Designing a minibinder against Cas2

The surface of the CRISPR-associated endoribonuclease Cas2 covered by this 92-residue minibinder spans helices, strands and loops. It includes a helical stretch rich in arginine and lysine, along with a region of aromatic side chains and methionines. All structures here, and all judgments of whether a mutation strengthens, weakens or preserves binding, are computed rather than measured.

Target sequence: MYDEHYTRLNQYRSLWILVFFDLPTETRKERKIASEFRKKLLDDGFSMFQFSIYIRFCASRENAEVHTKRIRNSLPEHGKIGVMQITDKQFGMMELFYGKKPVETDKPSQQLELF

Starting binder sequence: STEEEKEDVKNFLMEVKLQIKDIEKTLAEADRQGINSKVAKKLKKDLKAALAVLKGYEKKLAAGDVDVDLKKVAAALDEGPTLMFALIKLMR

A model of the two together, with the target as the first chain:
């Protein structure tokens, strides 16, 4: 009862930060920069949502702004990077679809380099 | 190069450990909440399978095994998050 009430209020006050990126990885230096960016996200409490997309729960708008500012201040010089905040309610409305069959790719080195 | 390979193993170990921790917390919370629909049971089963694979790679990476196939480690890391977040959504 109390938990349901607090959960409903929290889902409008809690936010998730989504970070999605496409960083160059053709050189060793570029791969190291991409790896370091991912490490910074992990150190700041983000989790991998899917390849090149990271997500973090924030209990308040103030907390979300702190972490968003940290990302802005640590952006790599090159690449495409998007950052957005969604409410916990919006996260709950997200539809996730997944397949179980592996698909062989001819870009396995790019996946490894992003890591 | 050997130094690059050692750094790659170290970075993958960090991410594998963090994902294992997240998956275990998620499975434990789903159990605590009694989340047992048909969909949830399937997600838990698949997530436990992904967890077992990650734990196998954690052991190899922690031992400093530079012969581990990092492409397979990356594929294993990519498998769990969608399942985990799908299960998290059922708990909210």
């Amino acid at each position: 009862m109390y938990d349901e009430h607090y959960t409903r209020l929290n889902q409008y006050r809690s936010l998730w930060i989504l970070v999605f990126f496409d960083l160059p990885t053709e050189t060793r230096k570029e791969r190291k920069i991409a790896s370091e960016f991912r490490k910074k996200l992990l150190d700041d409490g983000f989790s991998m949502f899917q390849f090149s997309i990271y997500i973090r729960f924030c209990a308040s708008r103030e907390n979300a702004e702190v972490h968003t500012k940290r990302i802005r201040n640590s952006l790599p010089e090159h690449g495409k990077i998007g950052v957005m905040q969604i409410t916990d309610k919006q996260f709950g409305m997200m539809e996730l679809f997944y397949g179980k069959k592996p698909v062989e790719t001819d870009k396995p080195s790019q996946q490894l380099e992003l890591f | 190069s050997t130094e690059e390979e050692k750094e790659d193993v170290k970075n993958f170990l960090m991410e594998v450990k963090l994902q294992i921790k997240d998956i275990e917390k998620t499975l434990a919370e789903a159990d605590r909440q009694g989340i047992n629909s048909k969909v949830a049971k399937k997600l838990k089963k698949d997530l436990k399978a992904a967890l077992a694979v990650l734990k196998g790679y954690e052991k190899k990476l922690a031992a400093g095994d530079v012969d581990v196939d990092l492409k397979k480690v990356a594929a294993a890391l990519d498998e769990g998050p969608t399942l985990m977040f799908a299960l998290i959504k059922l708990m909210r």

The binder's first helix runs past target Ser35, Lys39 and Leu42, its second touches target Tyr98, and its third lies against target Met48, Phe49 and Phe91. Each variant adds one mutation to the best design so far, initially the starting binder. Mutations always refer to the binder.

The first mutation, p.Glu4Arg, reverses the charge of a first-helix residue that only grazes target Arg28 and Arg31. Predicted binding strength seems level with the starting design, which stays in place. The binder shifts, and the arginine rests against target Arg31, where added packing may offset the repulsion between like charges.

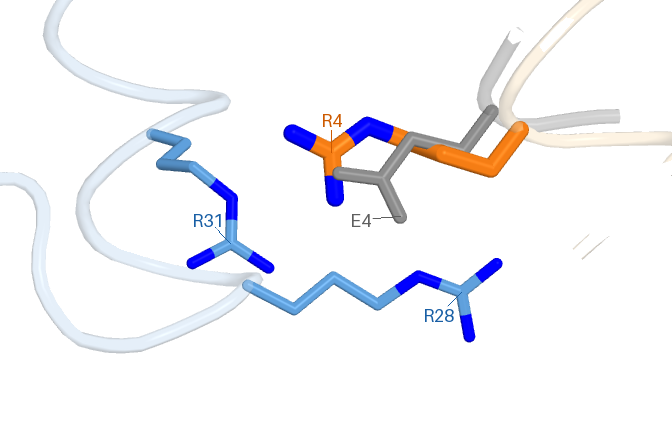
The p.Glu4Arg site, with the old side chain in gray, the new one in orange, and target Arg28 and Arg31 in blue. Dashes in these pictures mark polar contacts in a single prediction; the description keeps to bonds found in a majority of the models.

In the third helix, p.Pro81Trp replaces a proline that sits against target Met48 and Phe49. Carrying it, the binder is predicted to interact far more weakly than the best design so far. No reliable bound arrangement emerges, plausibly because tryptophan's double ring needs more room than this spot offers.

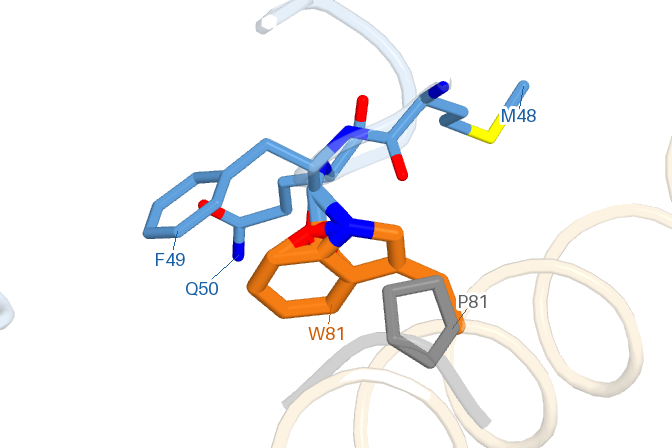
The p.Pro81Trp site with target Met48, Phe49 and Gln50.

The mutation p.Phe12Gln puts a polar amide in the first helix, replacing a ring with no consistent target contact. It strongly disfavors predicted binding, and the binder's placement becomes uncertain. The starting contacts do not explain this, though the ring may support the binder's fold or meet the target intermittently.

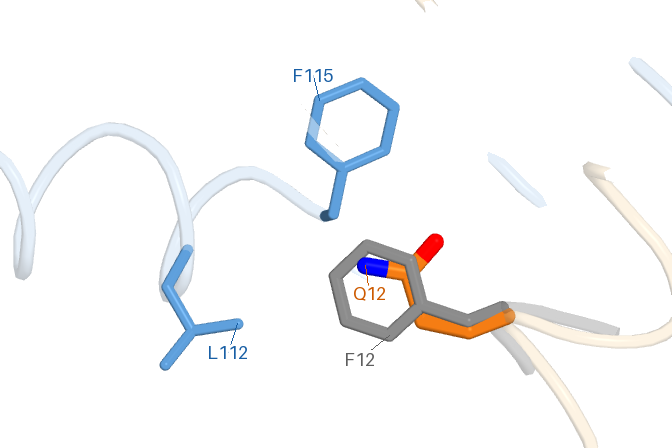
The p.Phe12Gln variant overlaid on the earlier design's pose, with target Leu112 and Phe115.

Late in the third helix, p.Ile88Trp enlarges a residue that brushes target Phe91. Computed binding strength seems far lower than for the best design so far. There is no dependable complex to inspect, but a light contact need not imply spare room, and tryptophan may simply be too bulky.

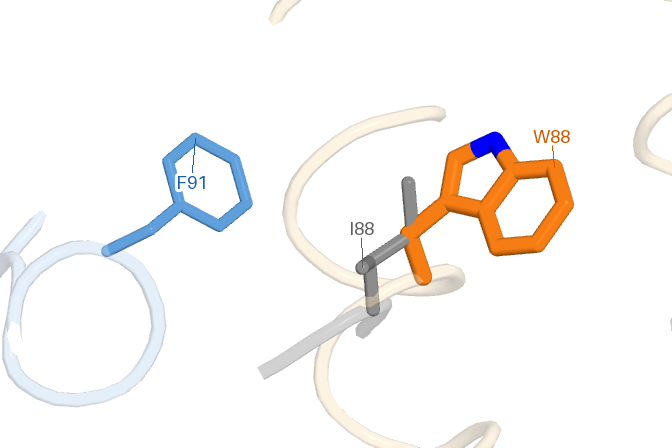
The p.Ile88Trp site with target Phe91.

At the binder's C-terminus, p.Arg92Tyr replaces an arginine that forms a salt bridge with target Asp88. The modelled interaction is much weaker than that of the best design so far, with no clear docking position. Neutral tyrosine cannot form that ion pair, which suggests that the charge helps anchor this end.

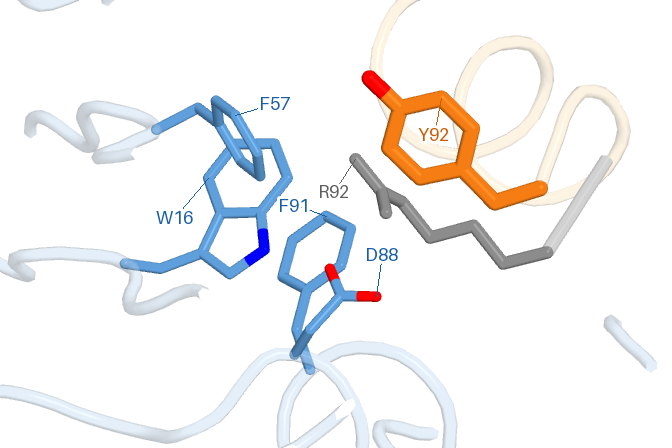
The p.Arg92Tyr site with target Trp16, Phe57, Asp88 and Phe91.

The mutation p.Lys71Asp reverses a third-helix charge that has no regular partner on the target. It disfavors binding in the prediction. Aspartate finds no partner either, and binder Arg92 even gains a hydrogen bond to the backbone of target Asp88. The contacts leave the decline unexplained, although aspartate's low helix propensity could contribute.

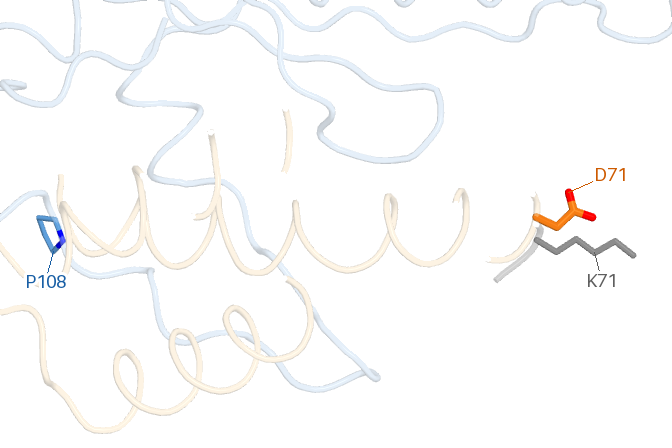
The p.Lys71Asp site with target Pro108.

With p.Glu4Phe, an aromatic ring replaces the glutamate that skims target Arg28 and Arg31. Expected binding strength is about level with the best design so far, so the mutation is not kept. The binder shifts and the ring lies against both arginines, but packing at this end of the helix apparently adds little.

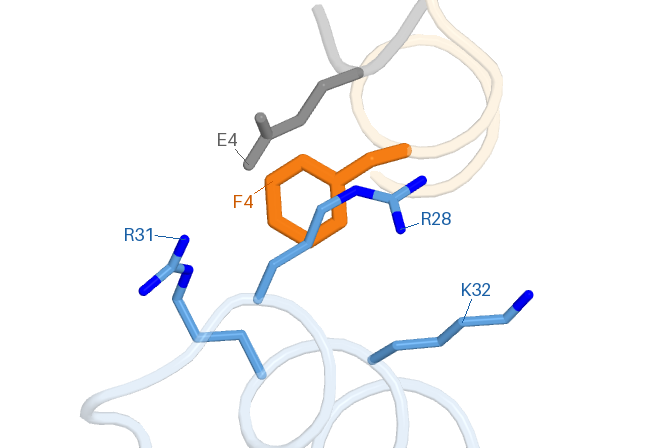
The p.Glu4Phe site with target Arg28, Arg31 and Lys32.

In the third helix, p.Leu70Trp enlarges a leucine that makes no lasting contact with the target. The predicted interaction roughly matches that of the best design so far, which is retained. Tryptophan does not engage the target either, so its bulk probably fits without contributing.

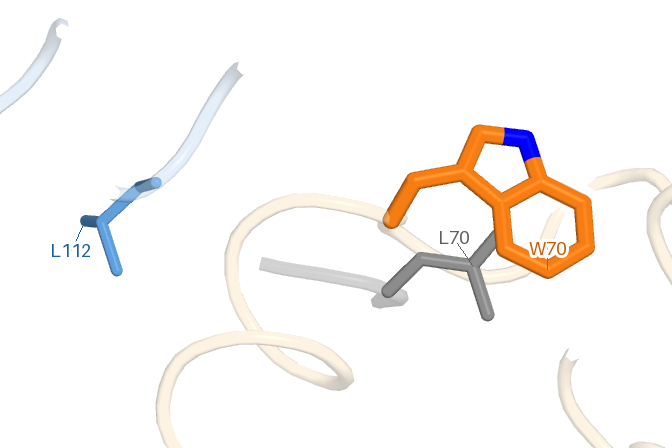
The p.Leu70Trp site with target Leu112.

The mutation p.Leu43Ala shortens a second-helix leucine that leans on target Tyr98. It heavily disfavors modelled binding, leaving no trustworthy placement for the binder. Alanine's methyl group may be too short to reach the tyrosine, or to support packing between the binder's own helices.

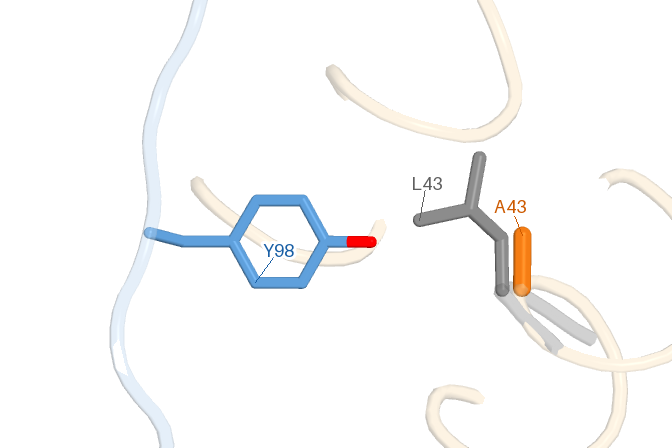
The p.Leu43Ala variant overlaid on the earlier design's pose, with target Tyr98.

The mutation p.Leu18Ala shortens a first-helix leucine that rests on target Leu42. Predicted binding strength is far higher, and this variant becomes the best design so far. Alanine still meets target Leu42, while the binder repositions and its Glu7 gains a salt bridge with target Arg28. The larger leucine probably kept the helix from seating well. The same substitution can thus have opposite effects at different sites.

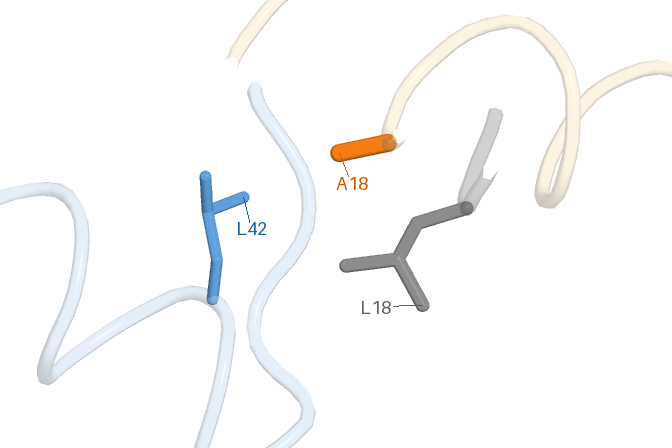
The p.Leu18Ala site with target Leu42.

With Ala18 carried forward, binder Glu4 forms a salt bridge with target Arg31, and p.Glu4Gln removes its charge. The computed interaction about matches that of the best design so far, so glutamate stays. Glutamine hydrogen-bonds to target Arg31, the binder moves, and its Glu7 loses the bridge to target Arg28. These charge pairs appear to be dispensable here.

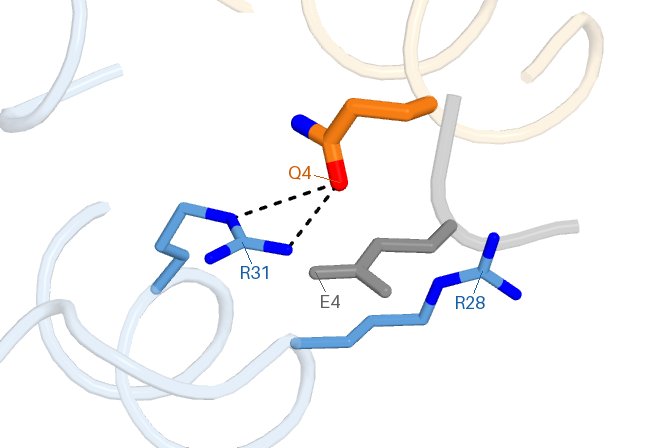
The p.Glu4Gln site with target Arg28 and Arg31.

In the third helix, p.Phe85Leu replaces a ring nestled among target Trp16, Phe49, Ile55 and Phe91. It sharply disfavors predicted binding relative to the best design so far, and no convincing complex results. Leucine is also hydrophobic, but it likely lacks the size and flat face that this largely aromatic pocket suits.

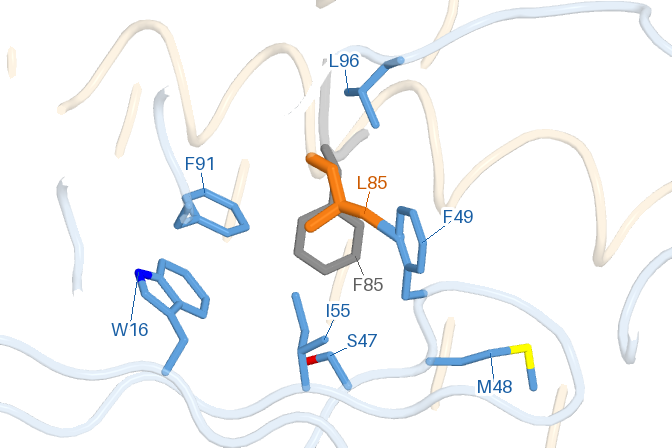
The p.Phe85Leu site with target residues including Trp16, Phe49, Ile55 and Phe91.

The mutation p.Phe12Asp alters a phenylalanine that now lies against target Leu112 and Phe115. Modelled binding strength seems lower than for the best design so far. Aspartate keeps no stable contact, and the binder shifts. Together with the glutamine result, this suggests that a polar side chain cannot stand in for the hydrophobic ring.

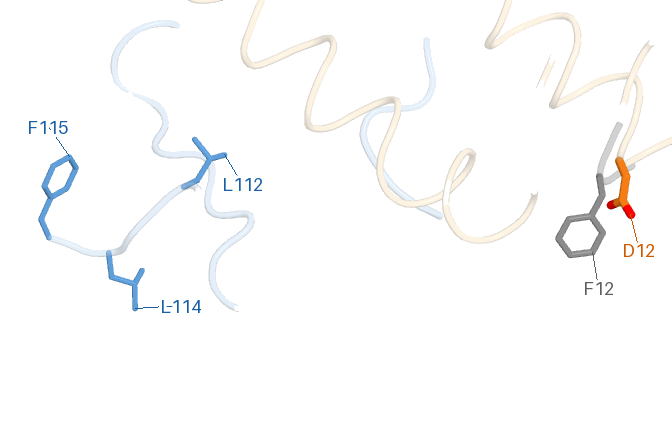
The p.Phe12Asp site with target Leu112, Leu114 and Phe115.

With p.Pro81Gly, the binder gives up the proline ring that meets target Met48 and Phe49. Its predicted interaction is stronger, and Gly81 joins Ala18 in the best design so far. Glycine hardly reaches those residues, but new packing appears along the first helix: binder Asn11 against target Ser35, binder Phe12 against target Phe51, and binder Glu15 against target Arg38. Removing the side chain may let the whole binder settle closer.

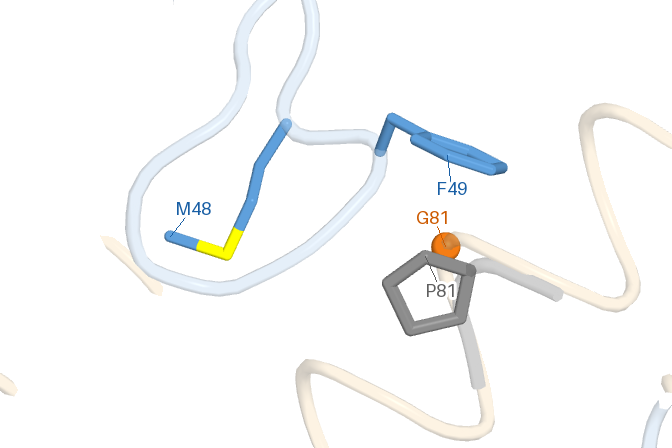
The p.Pro81Gly site with target Met48 and Phe49.

On this background, p.Phe85Leu replaces a ring that contacts target Ser47, Phe49, Ile55 and Phe91. The mutation greatly disfavors computed binding. Leucine does touch target Phe49, Ile55, Phe91 and Leu96, and binder Lys89 gains a hydrogen bond to the backbone of target Phe91. Since leucine fares poorly on both backgrounds, it probably reaches the pocket's walls without filling it as phenylalanine does.

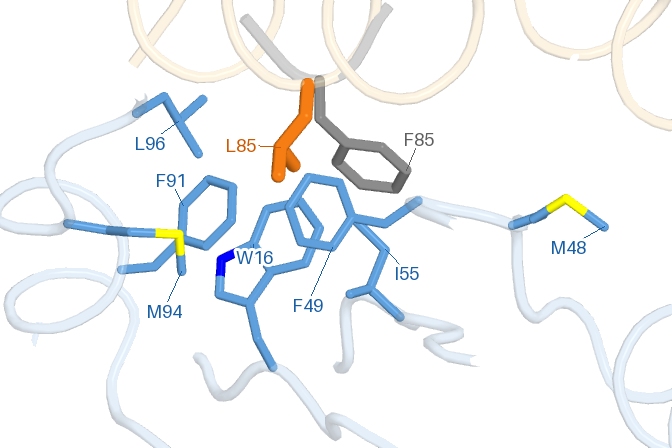
The p.Phe85Leu site with target residues including Phe49, Ile55, Phe91 and Leu96.

In the first helix, p.Glu15Leu replaces a glutamate that lies against target Arg38 and Met48 and hydrogen-bonds to target Tyr54. Predicted binding strength is higher, making this the best design so far. Leucine gives up the hydrogen bond but contacts target Arg38, Met48 and Phe51, a setting that likely suits a nonpolar side chain better than a partly buried charge.

Elsewhere, binder Gln19 gains a hydrogen bond to the backbone of target Met48, and binder Ala74 and Asp78 settle against target Phe51 and Gln50, respectively. Binder Met14 loses its packing with target Leu42, as does binder Ile88 with target Trp16.

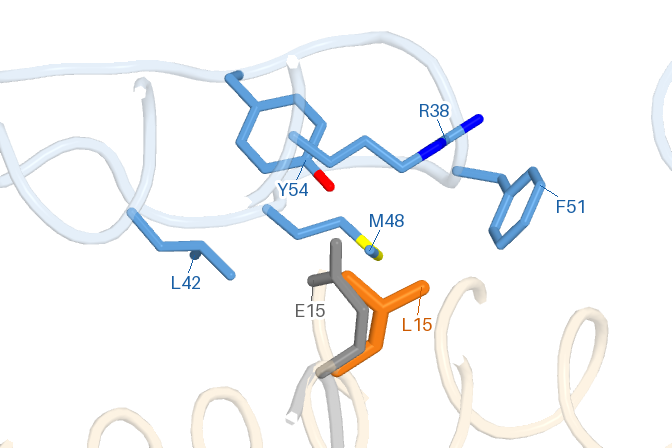
The p.Glu15Leu site with target Arg38, Leu42, Met48, Phe51 and Tyr54.

The mutation p.Gly81Val adds a branched side chain where glycine lightly touches target Met48 and Phe49. Carrying it, the binder is expected to interact far more weakly than the best design so far. Valine presses on target Phe49 and the binder shifts. Its Met14, Phe85 and Arg92 gain contacts with target Leu42, Trp16 and Gln11, respectively, but its Glu4 and Asn11 lose packing with target Arg28 and Ser35, and its Asp8 loses a salt bridge with target Arg31. As with tryptophan, bulk here probably prevents a close fit.

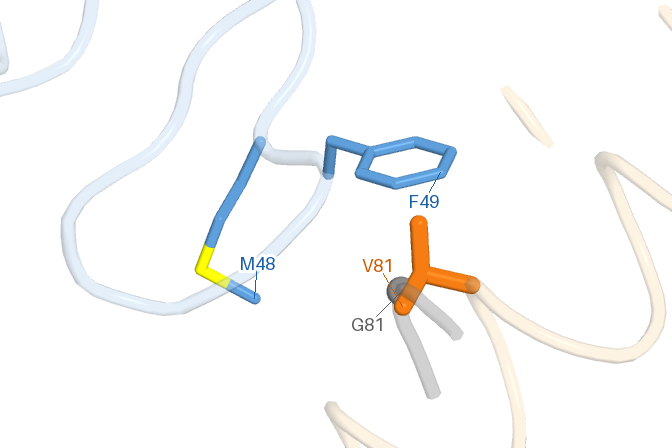
The p.Gly81Val site with target Met48 and Phe49.

The best design overall combines p.Glu15Leu, p.Leu18Ala and p.Pro81Gly, and is predicted to bind far better than the starting binder.

Final binder sequence: STEEEKEDVKNFLMLVKAQIKDIEKTLAEADRQGINSKVAKKLKKDLKAALAVLKGYEKKLAAGDVDVDLKKVAAALDEGGTLMFALIKLMR

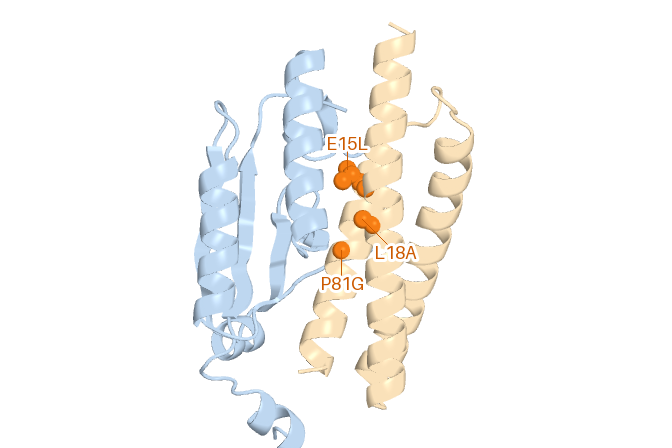
The final complex, with the target in pale blue, the binder in pale orange, and side chains that differ from the start as orange spheres.

The predictions favor a binder whose first and third helices sit close against Cas2. They favor phenylalanine at binder position 85 among target Phe49, Ile55 and Phe91, a hydrophobic ring at 12 beside target Phe51 and Phe115, leucine at 15 against target Met48 and Phe51, and arginine at 92 paired with target Asp88. Binder Leu43 also seems worth keeping, although it is not a direct contact in the final model. Binder Gln19, Asp78, Thr82 and Lys89 hydrogen-bond to the target's backbone, but no variant tests their importance.

Small residues are favored at binder position 18, facing target Leu42, and at 81, facing target Met48 and Phe49. Positions 4 and 70 tolerate the substitutions tried without gaining from them. The predictions argue against bulk at binder position 81, tryptophan at 88, polar residues at 12, aspartate at 71, tyrosine at 92, and smaller side chains at 43 or 85.